# Substitutions at the interface of a minibinder and a UbiC transcription regulator-associated domain

The starting design was a 92-residue minibinder that laid its second helix, its first strand and the adjoining loops against a UbiC transcription regulator-associated domain-containing protein from Bacillota. All structures and binding outcomes here were predicted by computation, and none was measured experimentally.

Target sequence: MIPQITKATAEELGLTPGCEVIFHYTVIGTGEEKLRKIRKRRKGTVTDLYAHLFRITWTGAKWKECFAYSMLQRREGSWIEIKGVR

Starting binder sequence: SSVLKELSEEERRGLFEMIRRIKELYASPKTKLEIMDEVARLAVEIMGLDPGLISVLEEEDPPNLGIVHFRLGKAVLVYDPNGRLLAIRRAQ

Structure prediction before any mutation:
Amino acid sequence: MIPQITKATAEELGLTPGCEVIFHYTVIGTGEEKLRKIRKRRKGTVTDLYAHLFRITWTGAKWKECFAYSMLQRREGSWIEIKGVR
Amino acid sequence: SSVLKELSEEERRGLFEMIRRIKELYASPKTKLEIMDEVARLAVEIMGLDPGLISVLEEEDPPNLGIVHFRLGKAVLVYDPNGRLLAIRRAQ
Repeated sequence: MIPQITKATAEELGLTPGCEVIFHYTVIGTGEEKLRKIRKRRKGTVTDLYAHLFRITWTGAKWKECFAYSMLQRREGSWIEIKGVR
Repeated sequence: SSVLKELSEEERRGLFEMIRRIKELYASPKTKLEIMDEVARLAVEIMGLDPGLISVLEEEDPPNLGIVHFRLGKAVLVYDPNGRLLAIRRAQ
């Protein structure tokens, strides 16, 4: 499978403390429709980079989350997009 | 918990080994951040997880201040600030 994204590669892609990210994820809609996937986005700011994880503070959230750097790979499931800092 | 019944025997064995290793990490002089980082490394090594299925959530508000959720594939291990396992639940 799968090349892992290392910390060094993530830094080359622009991941740095203070940068903004978008978390892309999917929820299952169960209203009047059949089960369908609904794509959602959440904005966050990177606070720290560790050897295997990076840490995010989400806008409006009362928690912090850490993710492995491979979450930066675009995929159908959940993944994290780096937005330009500048 | 119901998530344990959804795991294969191999998956359960790996998850319980992770629980043992996390207990050792909390007993060590490591900081909480060092523990989280090492758990991520161990989850790949011991459980063979795709790193994209690993995350750590730390609660920052009372009454749950310092509670840590280790998402390890299909399961989430929930720990109190002192390293006591509070729950094993299904990842969403």

Along the binder's helix, Leu33, Asp37, Ala40 and Arg41 faced the target segment from Tyr50 to Leu53. The binder's strand and following loop ran beside a target strand, with Val56, Glu58 and Glu60 forming backbone hydrogen bonds to target Cys66, Lys64 and Lys62, respectively. Between helix and strand, a binder loop reached target Gln4, Ser70 and Arg75. Each step made one substitution in the incumbent, the best design up to that point, and was judged against it.

## Step 1: Val56→Ala

Val56→Ala compromised predicted affinity and was not kept. Valine had joined the binder's strand to target Cys66 through the backbone, whereas the variant could not be placed reliably. Alanine retains the same backbone groups, so the loss may reflect its weaker preference for strand geometry compared with β-branched valine.

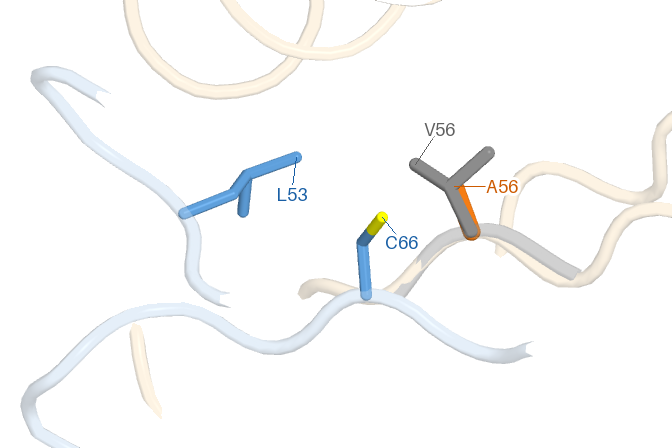
Val56→Ala is shown near target Leu53 and Cys66, with the old side chain gray, the new one orange and target residues blue. Throughout, dashed lines are the polar contacts of just the one model drawn; the text goes by what most predictions agree on, which may be fewer bonds.

## Step 2: Leu57→Arg

The binder bearing Leu57→Arg was predicted to engage the target more tightly than the incumbent, and replaced it. Leucine had rested against target Trp63 and Glu65. Arginine preserved this packing along the strand and added a salt bridge to Glu65, plausibly because its long aliphatic stem could stand in for leucine while its charged tip reached the carboxylate.

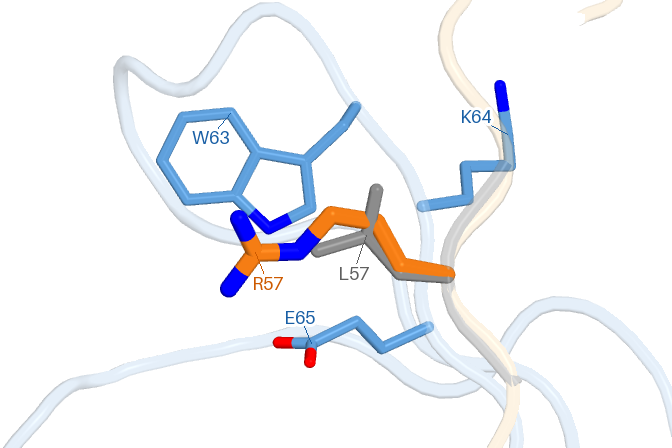
Leu57→Arg is shown with target Trp63, Lys64 and Glu65.

## Step 3: Arg57→His

The Arg57→His variant had far lower computed affinity than the incumbent, so arginine stayed. The contacts with target Trp63 and Glu65 gave way to an uncertain binding arrangement. Histidine is shorter and mostly uncharged at neutral pH, and probably reproduced neither the aliphatic packing nor the ion pair.

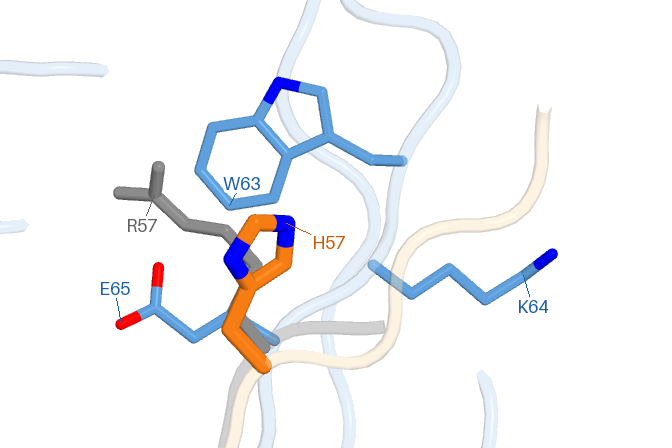
Arg57→His is shown with target Trp63, Lys64 and Glu65.

## Step 4: Asp37→Leu

Relative to the incumbent, Asp37→Leu made the design a far poorer predicted binder and was rejected. From the helix, aspartate had contacted target Tyr50, Ala51 and His52 and hydrogen-bonded to the backbone of Ala51, His52 and Leu53. The variant gave no dependable complex, presumably because a hydrocarbon side chain cannot accept those bonds.

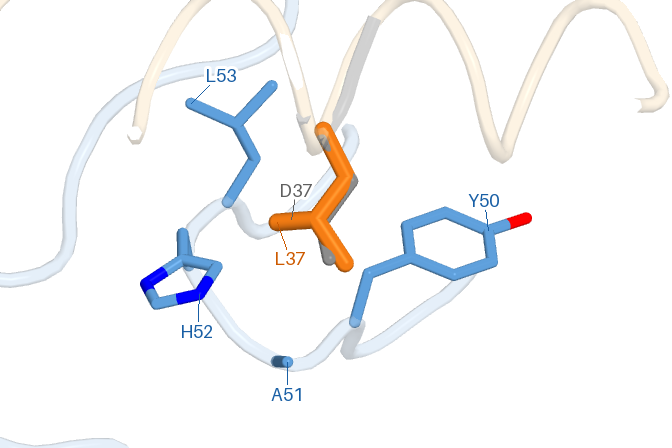
Asp37→Leu is laid onto the earlier design's pose, beside target Tyr50, Ala51, His52 and Leu53.

## Step 5: Asp37→Gln

Asp37→Gln seemed to disfavor complex formation strongly in the models, and the incumbent stood. Without aspartate's hold on the backbone of target Ala51 to Leu53, the binder's placement was again unresolved. Glutamine can form hydrogen bonds but is longer and neutral, suggesting that the site needed a short carboxylate and that polarity alone was insufficient.

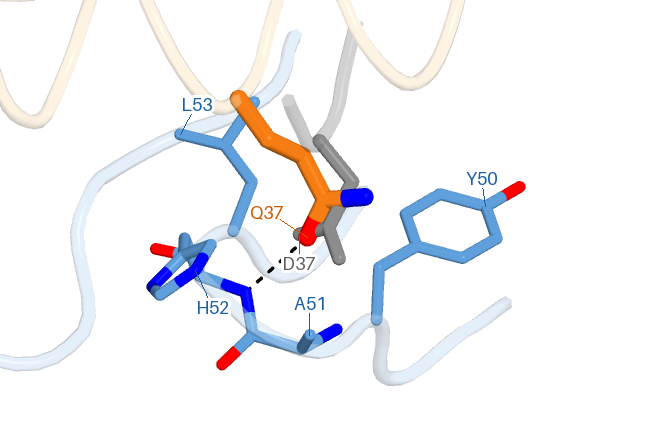
Asp37→Gln is shown with target Tyr50, Ala51, His52 and Leu53.

## Step 6: Val56→Gln

Val56→Gln severely compromised predicted affinity and was discarded. Where valine had paired with the backbone of target Cys66, no trustworthy arrangement emerged. A flexible, polar side chain may have been less able to hold the binder's strand in the shape needed for pairing.

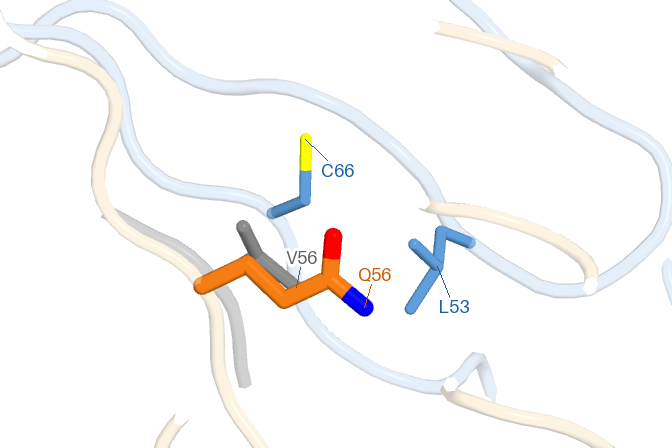
Val56→Gln is shown with target Leu53 and Cys66.

## Step 7: Glu60→Phe

The binder bearing Glu60→Phe was expected to engage the target less tightly than the incumbent and was set aside. This loop residue kept its backbone bond to target Lys62 and its contact with Lys64, but lost the salt bridge to Lys64 while gaining contact with Trp63. An aromatic ring apparently suited these lysine-rich surroundings less well than an acid.

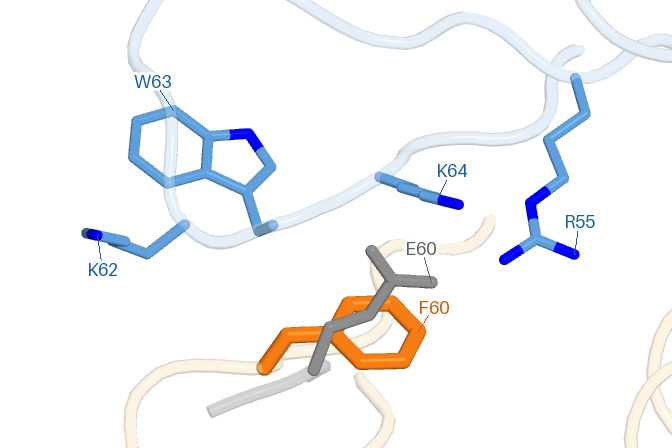
Glu60→Phe is shown with target Arg55, Lys62, Trp63 and Lys64.

## Step 8: Val56→Leu

The Val56→Leu variant had far lower modelled affinity than the incumbent, and valine was retained. The backbone pairing with target Cys66 could no longer be assigned, because the whole complex was uncertain. Leucine is also hydrophobic, so valine's compact, β-branched shape was the likelier requirement.

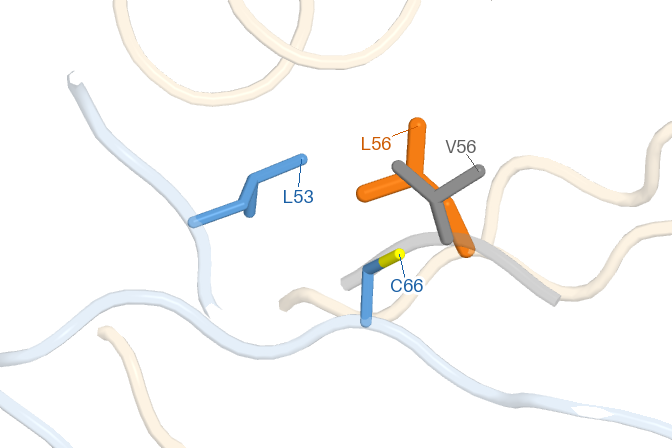
Val56→Leu is shown with target Leu53 and Cys66.

## Step 9: Leu33→Glu

Relative to the incumbent, Leu33→Glu made the design a far better predicted binder, and it was carried forward with Arg57. Leucine had contacted target Tyr50 from the helix. Glutamate kept that contact and also lay against target Arg55, forming a salt bridge that probably drove the gain.

The surrounding interface shifted as well. Binder Glu58 gained packing against target Lys64, and binder Glu60 against target Trp63, while binder Lys32 came near the like charge of Arg55. The salt bridges from binder Arg57 to target Glu65 and from binder Glu60 to target Lys64 disappeared, so neither seemed indispensable.

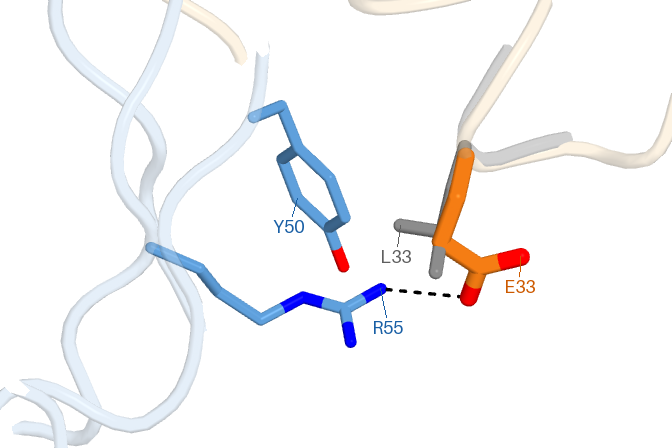
Leu33→Glu is shown with target Tyr50 and Arg55.

## Step 10: Gly52→Thr

Gly52→Thr seemed to favor complex formation in the predictions and became part of the incumbent. Glycine, in the loop before the binder's strand, had only grazed target Ser70, Met71 and Arg75, whereas threonine settled against them. Adding a side chain likely filled unused space and may also have restrained the loop.

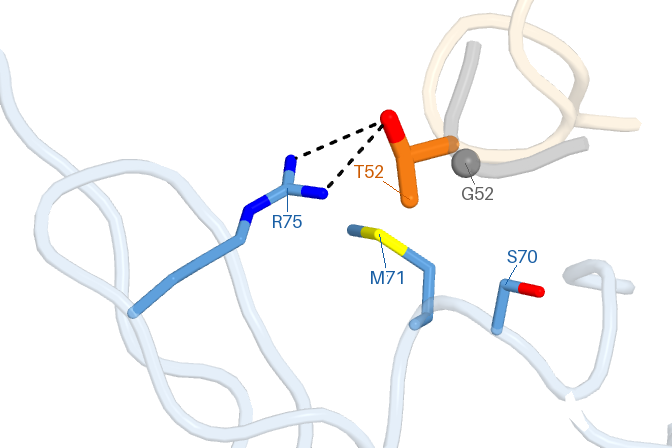
Gly52→Thr is shown with target Ser70, Met71 and Arg75.

## Step 11: Glu60→Asp

Glu60→Asp left predicted affinity essentially unaltered and was not adopted. Aspartate preserved the backbone bond to target Lys62 and the contact with Lys64, adding packing against Trp63 and a salt bridge to Lys64. Binder Asp61 also gained an ion pair with Lys62. These additions brought no evident benefit, perhaps because water competes effectively for surface charges.

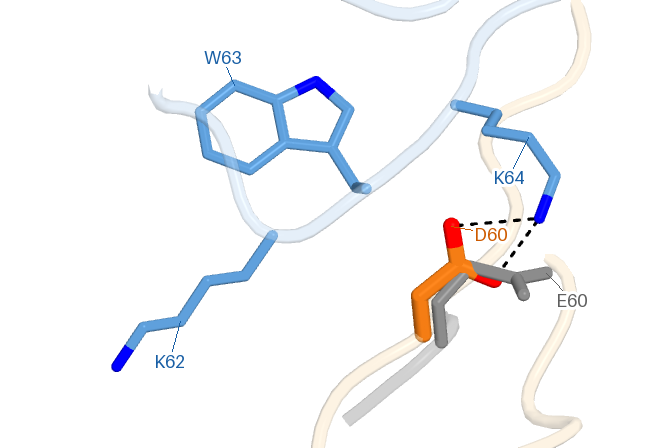
Glu60→Asp is shown with target Lys62, Trp63 and Lys64.

## Step 12: Arg41→Leu

The binder bearing Arg41→Leu was predicted to engage the target about as tightly as the incumbent, which was retained. Both side chains leaned from the helix onto target His52. That contact therefore appeared to rely on aliphatic surface, with little need for a positive charge.

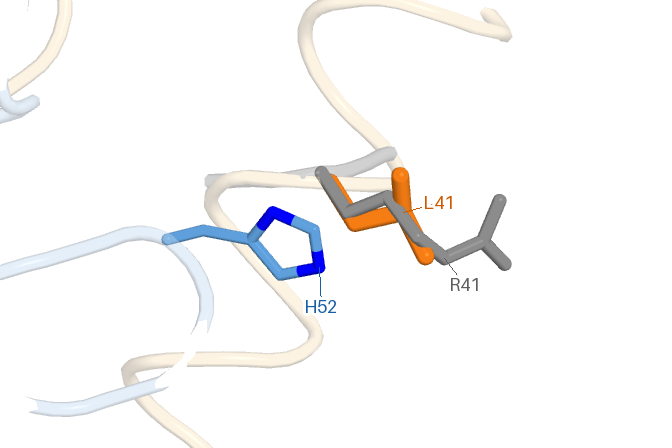
Arg41→Leu is shown with target His52.

## Step 13: Thr52→Val

The Thr52→Val variant had a computed affinity similar to the incumbent's, and threonine stayed. Valine met the same target residues, Ser70, Met71 and Arg75. The two side chains are nearly identical in shape, which suggested that threonine's hydroxyl contributed little.

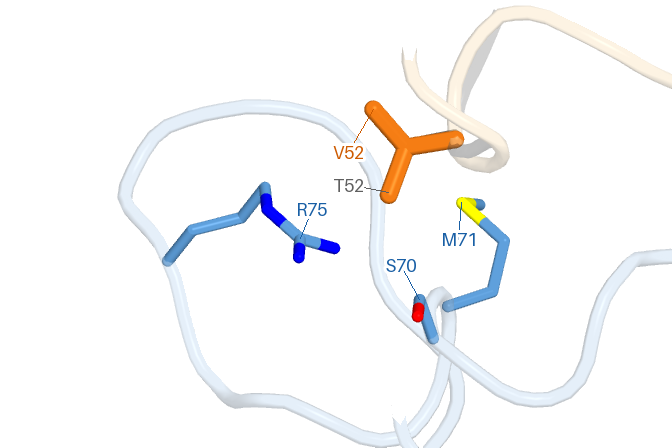
Thr52→Val is shown with target Ser70, Met71 and Arg75.

## Step 14: Ala40→His

Relative to the incumbent, Ala40→His made the design a far poorer predicted binder and was dropped. Alanine had sat against target Leu53, and histidine additionally reached His52 and Ala68. However, binder Glu33 lost its packing and salt bridge with target Arg55, and binder Lys32 no longer lay near that residue. The larger side chain may have wedged the helix out of position.

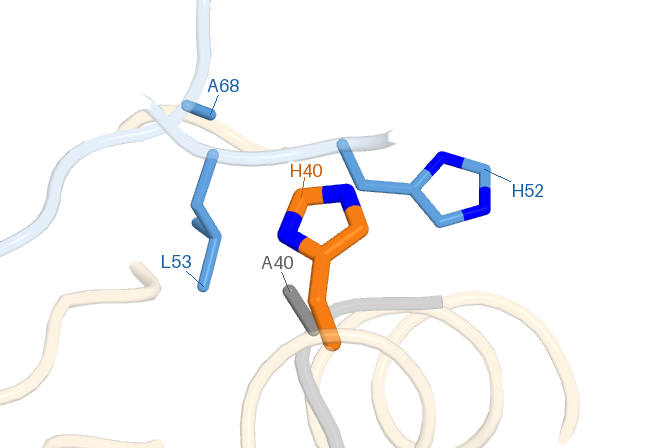
Ala40→His is shown with target His52, Leu53 and Ala68.

## Step 15: Pro51→Asp

Pro51→Asp seemed to leave modelled complex formation largely unaffected, so the incumbent stood. Proline had contacted target Ile2 and Gln4 from the binder's loop. Aspartate kept Gln4, exchanged Ile2 for Ala68 and hydrogen-bonded to Ser70, with gains and losses that apparently balanced.

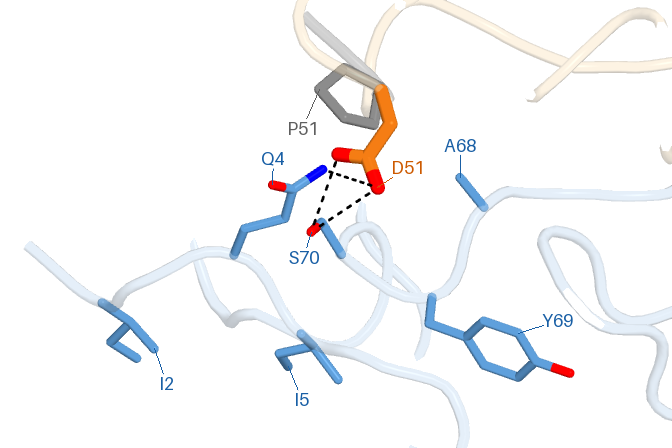
Pro51→Asp is shown with target Ile2, Gln4, Ile5, Ala68, Tyr69 and Ser70.

## Step 16: Val44→Leu

Predicted affinity for Val44→Leu was about unchanged, and the substitution was not kept. Valine on the helix had made no persistent target contact. Leucine only brushed target His52, while binder Pro51 gained contact with target Ser70. The position was probably too peripheral for a modest enlargement to matter.

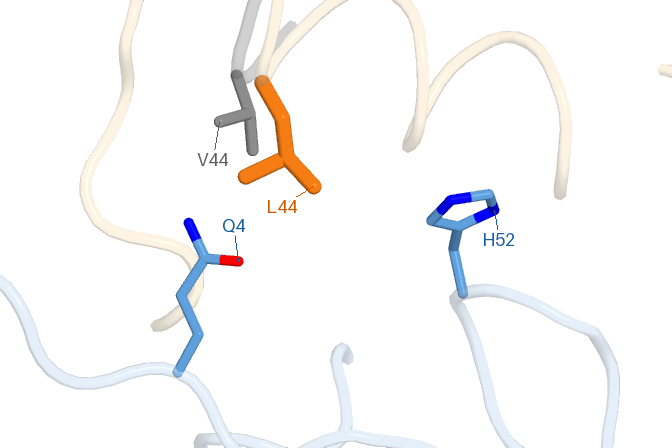
Val44→Leu is shown with target Gln4 and His52.

## Step 17: Thr52→Tyr

The binder bearing Thr52→Tyr was expected to hold the target about as tightly as the incumbent and did not displace it. Tyrosine retained contact with target Met71 and Arg75 but lost Ser70. The loop site seemed open enough to accommodate a ring without rewarding the extra bulk.

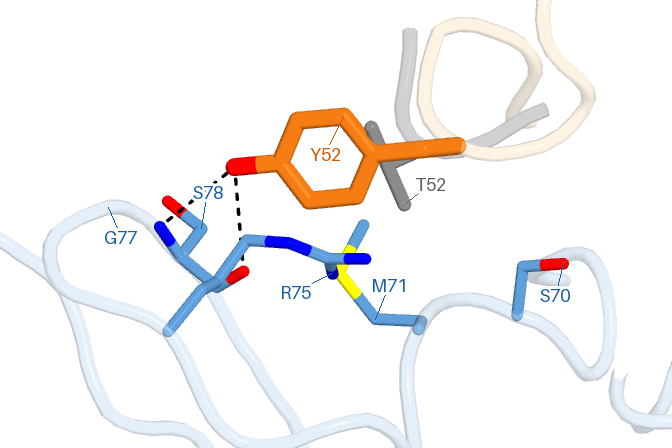
Thr52→Tyr is shown with target Ser70, Met71, Arg75, Gly77 and Ser78.

## Step 18: Ala40→Phe

The Ala40→Phe variant had far lower predicted affinity than the incumbent and was rejected. Phenylalanine added target His52 to alanine's contact with Leu53, but binder Glu33 lost its packing and ion pair with target Arg55, and binder Asp37 lost contact with target Tyr50. The resemblance to the histidine variant pointed to excess size as the likely cause.

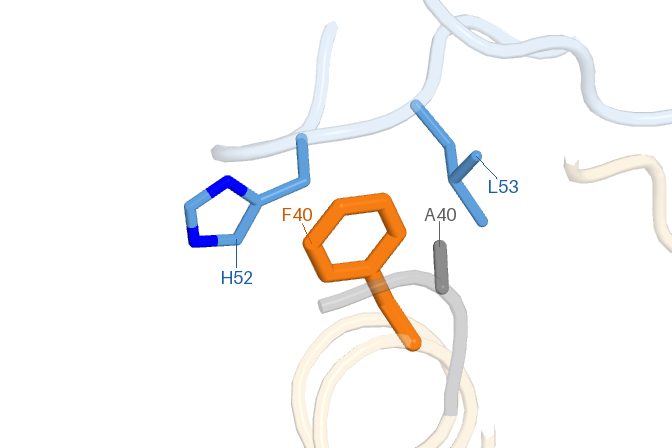
Ala40→Phe is shown with target His52 and Leu53.

## Step 19: Asp50→Lys

Relative to the incumbent, Asp50→Lys gave a roughly equivalent predicted binder, and aspartate remained. This loop residue had formed a salt bridge with target Arg75 in the starting design, but in the incumbent it only rested against Ile2. Lysine made no lasting target contact, and tolerance of the charge reversal implied a minor role for the position.

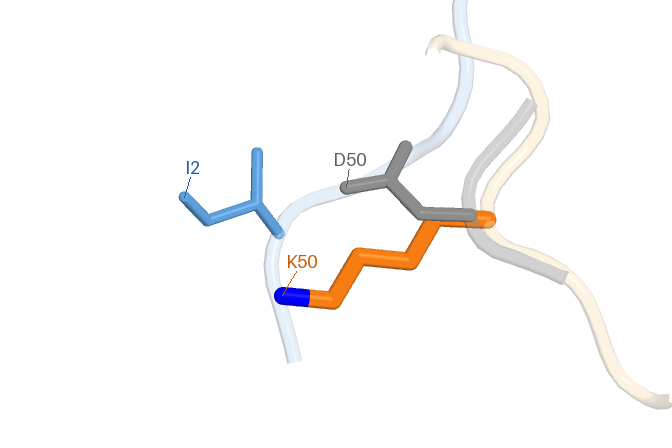
Asp50→Lys is shown with target Ile2.

## The final design and the target's preferences

The best design combined Leu33→Glu, Gly52→Thr and Leu57→Arg. Its predicted binding was far better than that of the starting design, and its interface was modelled with confidence.

Final binder sequence: SSVLKELSEEERRGLFEMIRRIKELYASPKTKEEIMDEVARLAVEIMGLDPTLISVREEEDPPNLGIVHFRLGKAVLVYDPNGRLLAIRRAQ

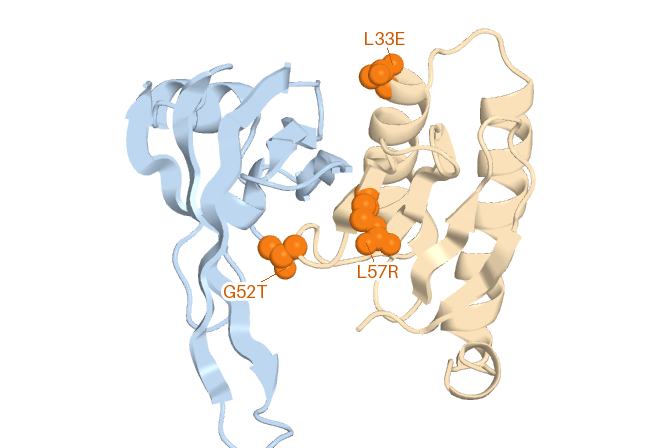
The final complex is shown with the target pale blue, the binder pale orange and the side chains that differ from the start as orange spheres.

On the binder's helix, the predictions favored Asp37 as a short hydrogen-bond acceptor for the backbone of target Ala51 to Leu53, and Glu33 as an acidic partner for target Arg55. They also favored a small Ala40 against target Leu53. Rings at position 40 and leucine or glutamine at position 37 were choices to avoid.

Along the binder's strand, the predictions favored β-branched Val56 opposite target Cys66, where alanine, glutamine and leucine all fared worse. Long, positively charged Arg57 suited target Trp63 and Glu65 better than leucine and far better than histidine. Binder Glu58 bonded to the backbone of target Lys64 and paired with Arg55, although it was never varied. Just beyond the strand, either acid suited position 60, whereas phenylalanine was disfavored.

At binder position 52, the predictions favored a side chain that could lie against target Met71 and Arg75, with threonine, valine and tyrosine serving about equally. Positions 41, 44, 50 and 51 each tolerated the one alternative tried. Added contacts alone were a poor guide to predicted affinity, particularly when extra bulk disturbed interactions elsewhere on the helix.